The target is an archaeal Roadblock/LAMTOR2 domain-containing protein. Its site spans a helix near the N-terminus, the neighboring strands and several loops rich in charged residues. The binder is an antibody Fv.

Target sequence: MIERGLQDIVALRGVASVLLVEEDGFVVYRTEPEDSDDTLTISKWLEMTRTVEAQATITLVMERGYVVLKPVARRTLMVSCERNVNLGAVRKVLDELDWAA

Starting binder: VH: EVQLQESGPSLVKPSQTLSLTCSVTGDLVANANWSWIRKFPGNKLEYMGYINQYGTARYHPSLKSRISITRDTSKNQYYLQLNSVTTEDTATYYCASYQLDVWGAGTTVTVSS VL: DIVLTQSPATLSVTPGDSVSLSCRASQSVIFELHWYQQKSHESPRLLIKYISILDSGIPSRFSGSGSGTDFTLSINSVETEDFGMYFCQQTRSFPRTFGGGTKLEIK

Structure prediction before any mutation:
Amino acid sequence: MIERGLQDIVALRGVASVLLVEEDGFVVYRTEPEDSDDTLTISKWLEMTRTVEAQATITLVMERGYVVLKPVARRTLMVSCERNVNLGAVRKVLDELDWAA
Amino acid sequence: EVQLQESGPSLVKPSQTLSLTCSVTGDLVANANWSWIRKFPGNKLEYMGYINQYGTARYHPSLKSRISITRDTSKNQYYLQLNSVTTEDTATYYCASYQLDVWGAGTTVTVSS
Amino acid sequence: DIVLTQSPATLSVTPGDSVSLSCRASQSVIFELHWYQQKSHESPRLLIKYISILDSGIPSRFSGSGSGTDFTLSINSVETEDFGMYFCQQTRSFPRTFGGGTKLEIK
């Protein structure tokens, strides 16, 4: 079960939000409240994951932070981070994420 | 080490605007998300809202018509403005990090004639 | 809004006792349930995030458990510095909400 992995990533200092989305953009999990509409942004991020090598992790450098896009089986984790985040720690947790539990 | 300190008036008259400042050291206001919380007499805590690293704020629905959270990145401060206050707004006000793992000392504001 | 109901309202114990504090949510918060301590004349202090993850510097005598709608904060062998208010808080749905608190006091 992926809930344990989600707990580990959301608990990291500097992680502002986490989304887990299906290949078609359906949001399976979200830490932010639901009344935000970011459908177009999610679609663009998913397109980016399709234009790189399969299973590659993408880090987007934003004006005031980062977005890490990690393919996980047939889903994509989208981790929005504050500028001060320890990206190494975020990537390490994402690489060690236990999808079997 | 991140530190937060509230400042502003301790007494505000009904119908006036409550304005508070949170001064941040050890981190840049522009690089993180920041919260305002208040504690009423009787130990009731209310999450008032936050401002994100892009300067966009989100507010508790019951306060939405009269609250404003803003920032000044050049001063490394963020602000709470609460319009049209009543005695029911008497509380201790806290600034805090978005994850609520760092809190200011709190400032008690009394709304009274 | 998600309502968090804490029980008991007050818990009187002797140092060395082990205690459990309850938090019940009006609807599932999945795992997005956090615990805070507030002593007199102090700011709240984060103890536990996401049910069971201790914040940095929090003693191991504190632990959290539960899922969905029912959550427990446990203190193994209460120490004199542990007396004060304890609040649960959820981040599943905006607005974020706090429980009404449990006062832990010396018997």
């Amino acid at each position: 079960m992926i809930e344990r992995g989600l707990q580990d990533i959301v608990a990291l200092r500097g992680v502002a939000s986490v989304l887990l989305v299906e290949e078609d953009g359906f949001v399976v999990y979200r830490t932010e409240p639901e009344d935000s509409d970011d459908t177009l942004t999610i679609s663009k991020w998913l397109e980016m994951t399709r234009t790189v090598e399969a299973q590659a992790t993408i880090t987007l450098v934003m004006e005031r932070g980062y977005v890490v896009l990690k393919p996980v089986a047939r889903r994509t984790l989208m981790v929005s981070c504050e500028r001060n985040v320890n990206l190494g720690a975020v990537r390490k947790v994402l690489d060690e994420l236990d999808w079997a539990a | 080490e991140v530190q937060l300190q509230e400042s502003g008036p301790s007494l505000v008259k009904p119908s006036q605007t409550l304005s508070l400042t949170c001064s941040v050291t050890g981190d840049l206001v522009a690089n993180a998300n920041w919260s305002w919380i208040r504690k009423f007499p009787g130990n009731k805590l209310e999450y008032m809202g936050y401002i994100n690293q892009y300067g966009t704020a989100r507010y508790h629905p019951s306060l939405k018509s009269r609250i404003s959270i803003t920032r000044d990145t050049s001063k490394n401060q963020y602000y709470l403005q609460l319009n049209s206050v009543t005695t029911e707004d008497t509380a201790t006000y806290y600034c805090a990090s978005y994850q609520l793992d760092v809190w200011g000392a709190g400032t008690t504001v009394t709304v009274s004639s | 809004d998600i309502v968090l109901t804490q029980s008991p309202a007050t818990l009187s114990v002797t140092p060395g006792d082990s205690v459990s504090l309850s938090c019940r949510a009006s609807q599932s918060v999945i795992f997005e349930l956090h615990w805070y301590q507030q002593k007199s004349h102090e700011s709240p202090r984060l103890l536990i995030k996401y049910i069971s993850i201790l914040d940095s510097g929090i003693p191991s005598r504190f632990s959290g458990s539960g899922s969905g709608t029912d959550f427990t904060l446990s203190i193994n062998s209460v120490e004199t510095e542990d007396f004060g208010m304890y609040f649960c808080q959820q981040t599943r749905s905006f607005p974020r909400t706090f429980g009404g608190g449990t006062k832990l006091e010396i018997k």

All structures and outcomes here are computed, and none has been confirmed by experiment. Binder residues are labeled heavy or light, and numbering runs sequentially along each chain rather than by an antibody scheme. Each design is built on, and compared with, the best so far, called the reference.

Design 1 pairs heavy Y50K with light K49L. Heavy Y50 has no stable target contact, while light K49, in the framework, rests against target A11 and hydrogen-bonds to its backbone. The swaps are predicted to leave the binder about as potent as the reference, and neither is kept. Heavy K50 forms a salt bridge with target E32, but light L49 only grazes target A11, so a gain and a loss may cancel.

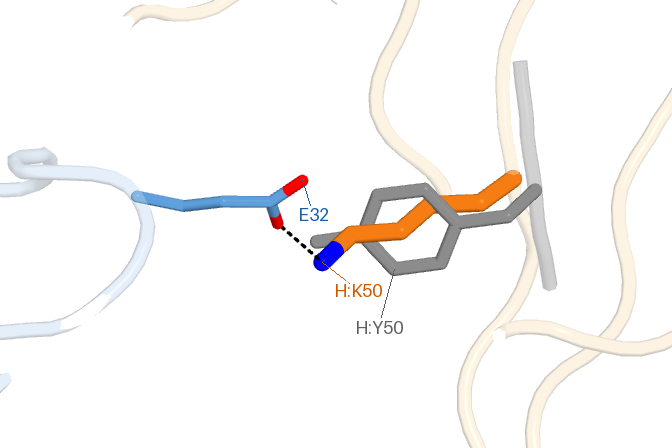
Heavy Y50K beside target E32, with the old side chain in gray, the new one in orange and the target in blue. Here and below, any dashes link polar atoms that lie close in one sampled model; some don't hold up in repeat predictions, and the text doesn't count them.

Design 2 makes heavy D27Y in CDR-H1, where the aspartate hydrogen-bonds to target N84. In the model this binder underperforms the reference, so the aspartate stays. The variant cannot be placed reliably, leaving its contacts unknown. A bulky ring may be a poor substitute for a short hydrogen-bond acceptor here.

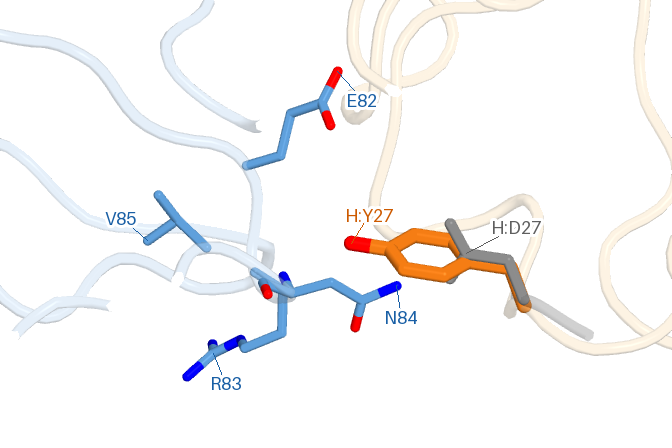
Heavy D27Y, laid onto the earlier design's pose, near target E82, R83, N84 and V85.

Design 3 combines light F31L and light Y50H. Light F31 lies against target E3, L6, Q7 and Y29, and light Y50 covers target V10 and A11, with a backbone hydrogen bond to target Q7. Once both swaps are introduced, predicted binding becomes far weaker, and they are dropped. No trustworthy arrangement of the complex emerges. The helix probably favors broad aromatic cover, though the two effects cannot be separated.

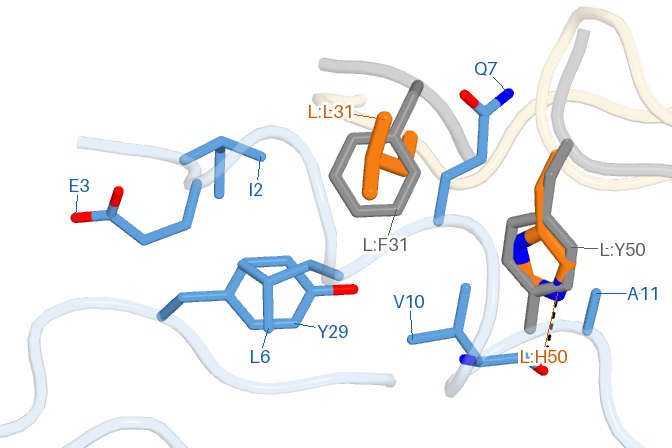
Light F31L and light Y50H with target E3, L6, Q7, V10, A11 and Y29.

Design 4 makes heavy Y98W in CDR-H3, replacing a tyrosine that hydrogen-bonds to target E32. With tryptophan installed, the binder is expected to be roughly equivalent, and the reference stands. The indole leans on target E32 and hydrogen-bonds to the backbone of target A16, apparently trading one useful contact for another.

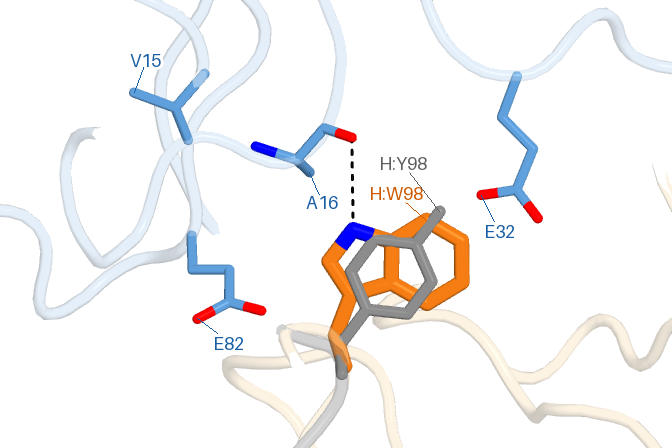
Heavy Y98W among target V15, A16, E32 and E82.

Design 5 makes light R92L in CDR-L3, where the arginine hydrogen-bonds to the backbone of target R30. The binder bearing leucine falls far below the reference in the prediction and is set aside. Its position on the target is uncertain, but a leucine side chain cannot donate that hydrogen bond, which may be an important anchor.

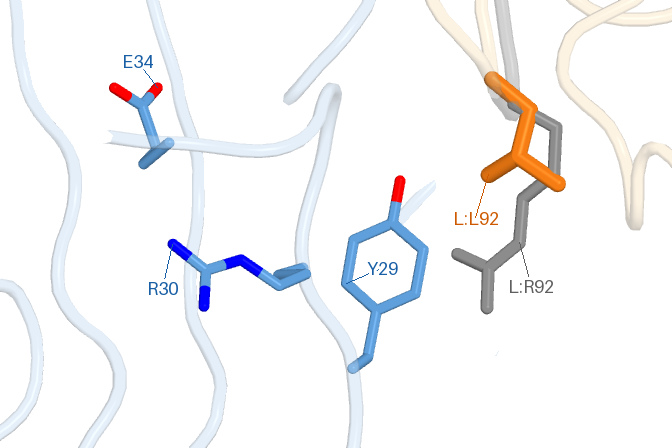
Light R92L near target Y29, R30 and E34.

Design 6 joins heavy N52Y in CDR-H2 with light F94Y in CDR-L3. Neither original residue touches the target consistently. The computed verdict is an improved binder, and both swaps enter the reference. Heavy Y52 still lacks a stable contact, and light Y94 only brushes target E32. Elsewhere, heavy A30 and N31 gain backbone hydrogen bonds with target R83 and N84, respectively. The benefit may be indirect, through a better-seated CDR-H1, since contacts at the swapped positions do not explain it.

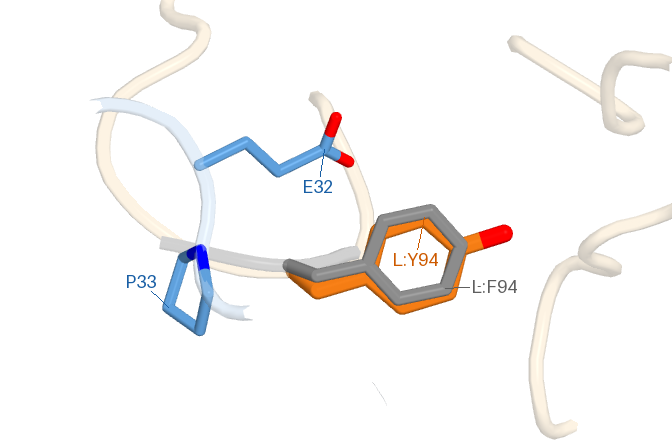
Light F94Y beside target E32 and P33.

Design 7 combines heavy Y54I and heavy D101F. The tyrosine rests on target R64, and the aspartate forms a salt bridge with target R13. The pair is predicted to leave potency about the same and is not adopted. Heavy I54 contacts target E63 and R64, and heavy F101 lies against target R13. Light D55 picks up a salt bridge to target R13, which may compensate for the one removed.

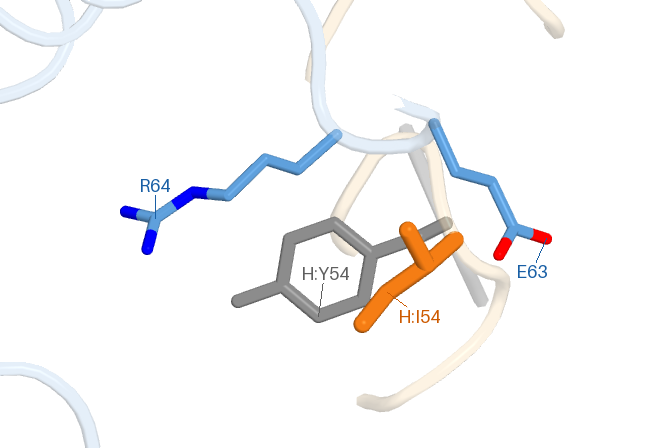
Heavy Y54I with target E63 and R64.

Design 8 makes heavy N33H along with light Y94F, a return to the starting residue. Heavy N33 sits against target E82 and shares a backbone hydrogen bond with it, while light Y94 hardly reaches target E32. This binder is predicted to outbind the reference and replaces it. Heavy H33 keeps the same contacts, and light F94 now settles against target E32. A closer fit of either ring could account for the gain.

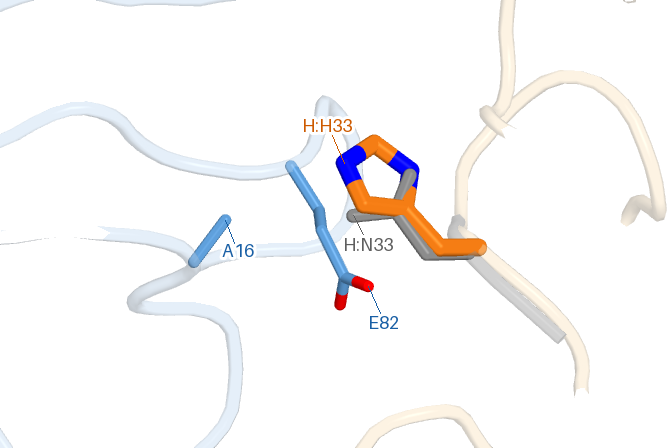
Heavy N33H near target A16 and E82.

Design 9 pairs heavy D27A with light F94K. The aspartate touches and hydrogen-bonds to target N84, and the phenylalanine lies on target E32. Once these swaps are in, the modelled binder becomes weaker, so both are discarded. Heavy A27 scarcely meets target N84. Light K94 only grazes target P33 and makes no salt bridge, while heavy R58 loses its bonds to target E32 and P33. Either the missing acceptor or a disruptive extra positive charge could be responsible.

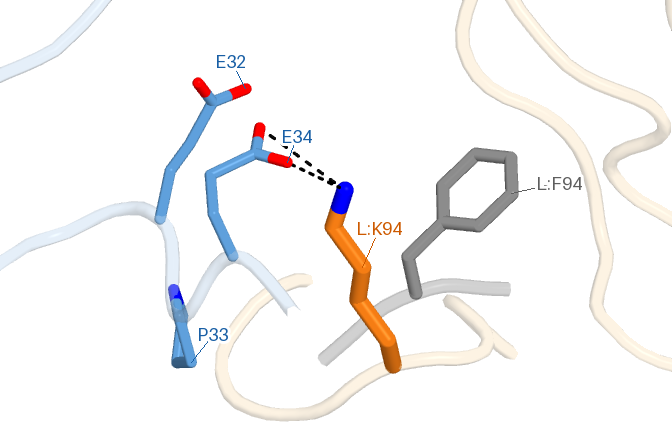
Light F94K alongside target E32, P33 and E34.

Design 10 combines heavy H33S and heavy Y54F, whose original rings rest on target E82 and R64, respectively. With both installed, the binder is expected to be far inferior, and the reference holds. Heavy S33 hydrogen-bonds to target E82 but no longer packs against it, while heavy F54 stays on target R64. Heavy A30 and N31 lose their backbone hydrogen bonds to the target loop at R83 and N84. The small serine may support CDR-H1 poorly, although the missing tyrosine hydroxyl could also matter.

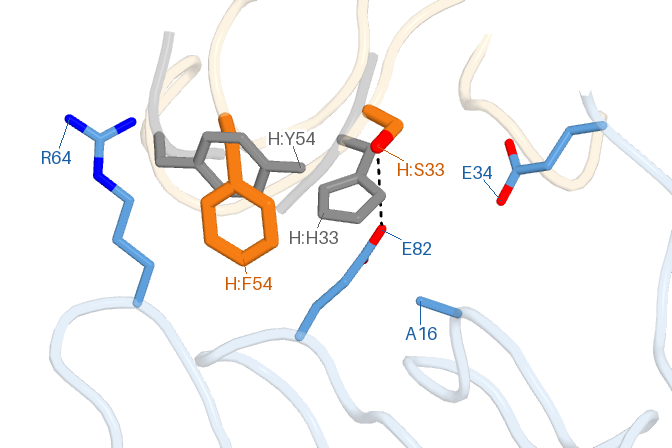
Heavy H33S and heavy Y54F with target A16, E34, R64 and E82.

Design 11 makes heavy Q53Y in CDR-H2. The glutamine hydrogen-bonds to the backbone of target R64 and R83 and fits against target E82 and R83. The binder bearing tyrosine is computed to underperform the reference and is not kept. The ring spreads over more of the target and bonds to the backbone of target R64 and G65, but gives up the bond to target R83. Linking the two loops by hydrogen bonds may be worth more than added surface.

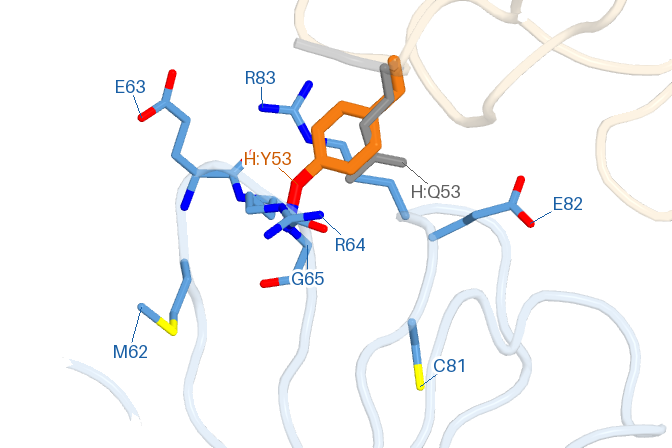
Heavy Q53Y among target E63, R64, G65, E82 and R83.

Design 12 joins heavy N31R with light R96T. Heavy N31 pairs backbone to backbone with target R83 and N84, and light R96, in CDR-L3, forms a salt bridge with target E32. The predicted verdict is a severely impaired binder, and neither swap is retained. Heavy R31 preserves the backbone pairing. Light T96 has no lasting contact, and heavy R58 and light F94 also lose their salt bridge and packing with target E32. That suggests damage around this glutamate, though the light swap is not tested alone.

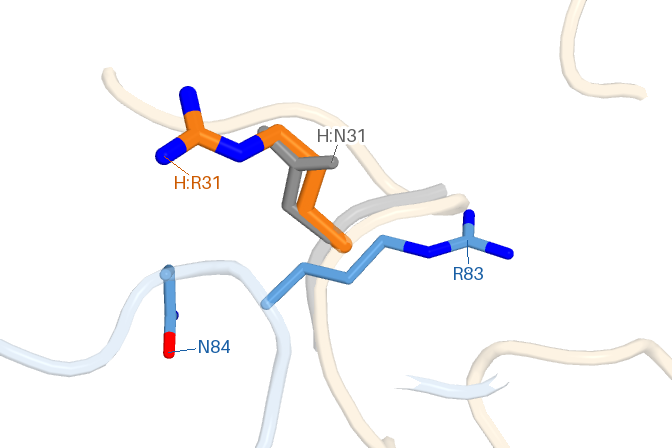
Heavy N31R beside target R83 and N84.

Design 13 makes heavy S97V in CDR-H3, where the serine just reaches target R13. The swap is predicted to render the binder less potent, so serine stays. Valine touches target R13 equally lightly, but heavy Q99 loses its hydrogen bonds to the backbone of target L12 and V15. The branched side chain may shift CDR-H3 and draw that glutamine off its partners.

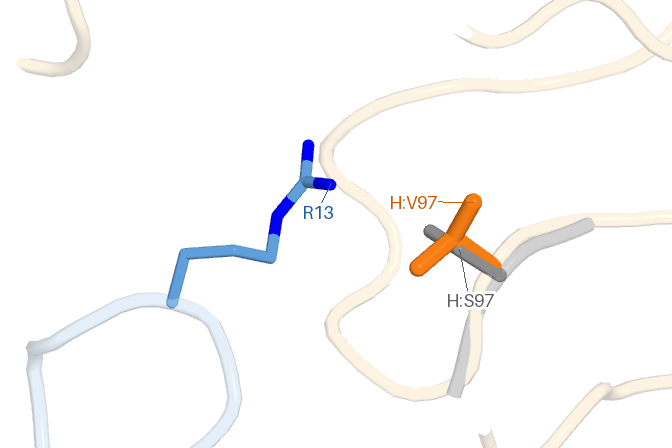
Heavy S97V next to target R13.

Design 14 combines heavy Y98K and light Y50L. Heavy Y98 now lies on target A16 and bonds to its backbone, while light Y50 covers target V10 and A11. In the model this binder trails the reference by a wide margin and is dropped. Light L50 keeps the helix contacts, whereas heavy K98 only skims target A16 and E32, and heavy Q99 loses its bond to target L12. Since tryptophan is tolerated at heavy 98, losing the ring there is a plausible cause, but the leucine may contribute.

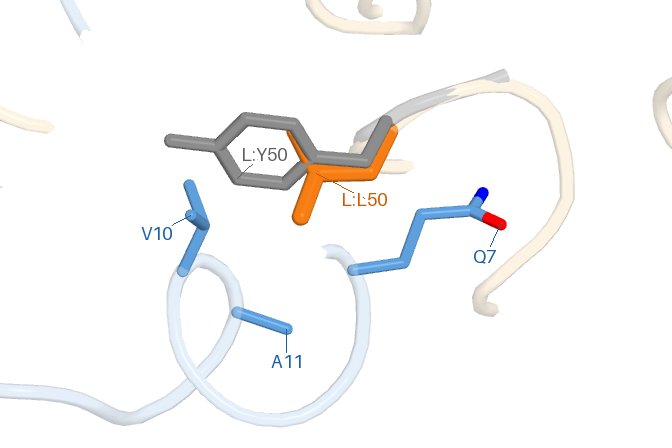
Light Y50L against target Q7, V10 and A11.

Design 15 makes heavy Y52N, restoring the starting residue in place of a tyrosine that only brushes target E34. Once asparagine returns, predicted binding becomes far weaker, so the tyrosine remains. Heavy N52 holds no stable contact. Heavy A30 loses its bond to target R83, heavy R58 its salt bridge to target E32, and heavy Y98 its packing on target A16. This lone swap shows that heavy Y52 matters in the model, probably by organizing the surrounding loops.

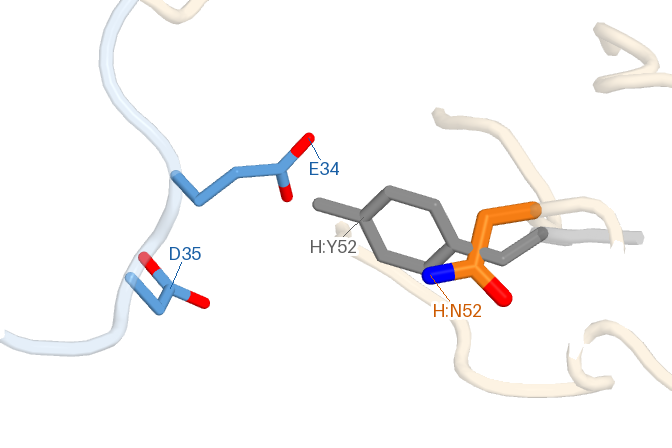
Heavy Y52N near target E34 and D35.

Design 16 makes heavy Y54E, replacing the ring that rests on target R64. With glutamate installed, the binder is expected to be superior, and it becomes the reference. Heavy E54 lies against target E63 and R64 and forms a salt bridge with the arginine. Heavy H33 and Y52 also close in on target R64, while heavy Q53 moves a hydrogen bond to the backbone of target E63. Charge pairing and the added packing likely outweigh the loss of heavy A30's bond to target R83.

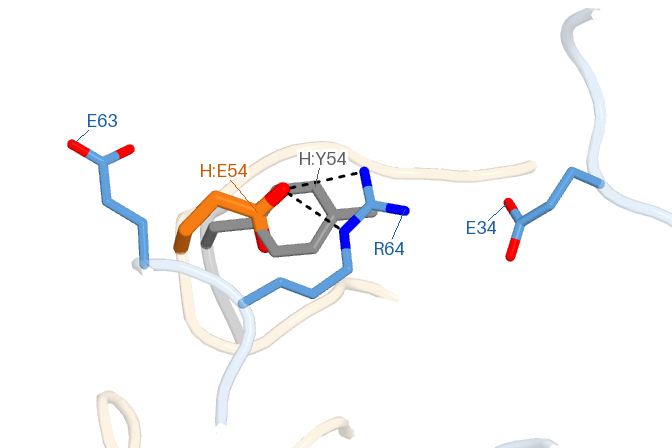
Heavy Y54E with target E34, E63 and R64.

Design 16 is the best overall and is predicted to bind far better than the start, with a confidently modelled interface. It carries heavy N33H, N52Y and Y54E, and its light chain is unchanged.

Final binder: VH: EVQLQESGPSLVKPSQTLSLTCSVTGDLVANAHWSWIRKFPGNKLEYMGYIYQEGTARYHPSLKSRISITRDTSKNQYYLQLNSVTTEDTATYYCASYQLDVWGAGTTVTVSS VL: DIVLTQSPATLSVTPGDSVSLSCRASQSVIFELHWYQQKSHESPRLLIKYISILDSGIPSRFSGSGSGTDFTLSINSVETEDFGMYFCQQTRSFPRTFGGGTKLEIK

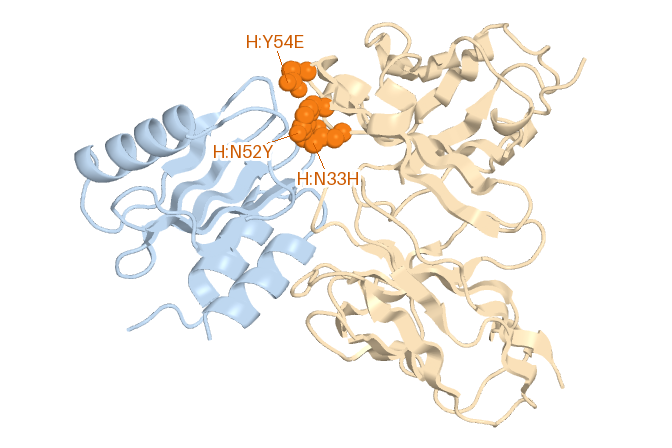
The whole final complex, with the target in pale blue, the binder in pale orange and side chains that differ from the start as orange spheres.

Against this target, the predictions favor well-placed charge pairs backed by aromatic packing. Target R64 is best served by glutamate at heavy 54, with tyrosine at heavy 52 and histidine at heavy 33 alongside. Target E32 pairs with arginines at heavy 58 and light 96, next to phenylalanine at light 94. Aromatic rings are favored at light 31 and 50 over the helix, and at heavy 98 by target A16, though the evidence against removing them comes from paired swaps. Hydrogen bonds come from aspartate at heavy 27, glutamines at heavy 53 and 99, arginine at light 92 and the backbone of heavy 31.

The predictions disfavor tyrosine at heavy 27 or 53, leucine at light 92 and valine at heavy 97. With less certainty, they argue against shrinking heavy 33, putting lysine at light 94 or removing the charge at light 96. They also caution against treating residues with little direct contact as free to change, since heavy Y52 and S97 both appear to hold other contacts in place.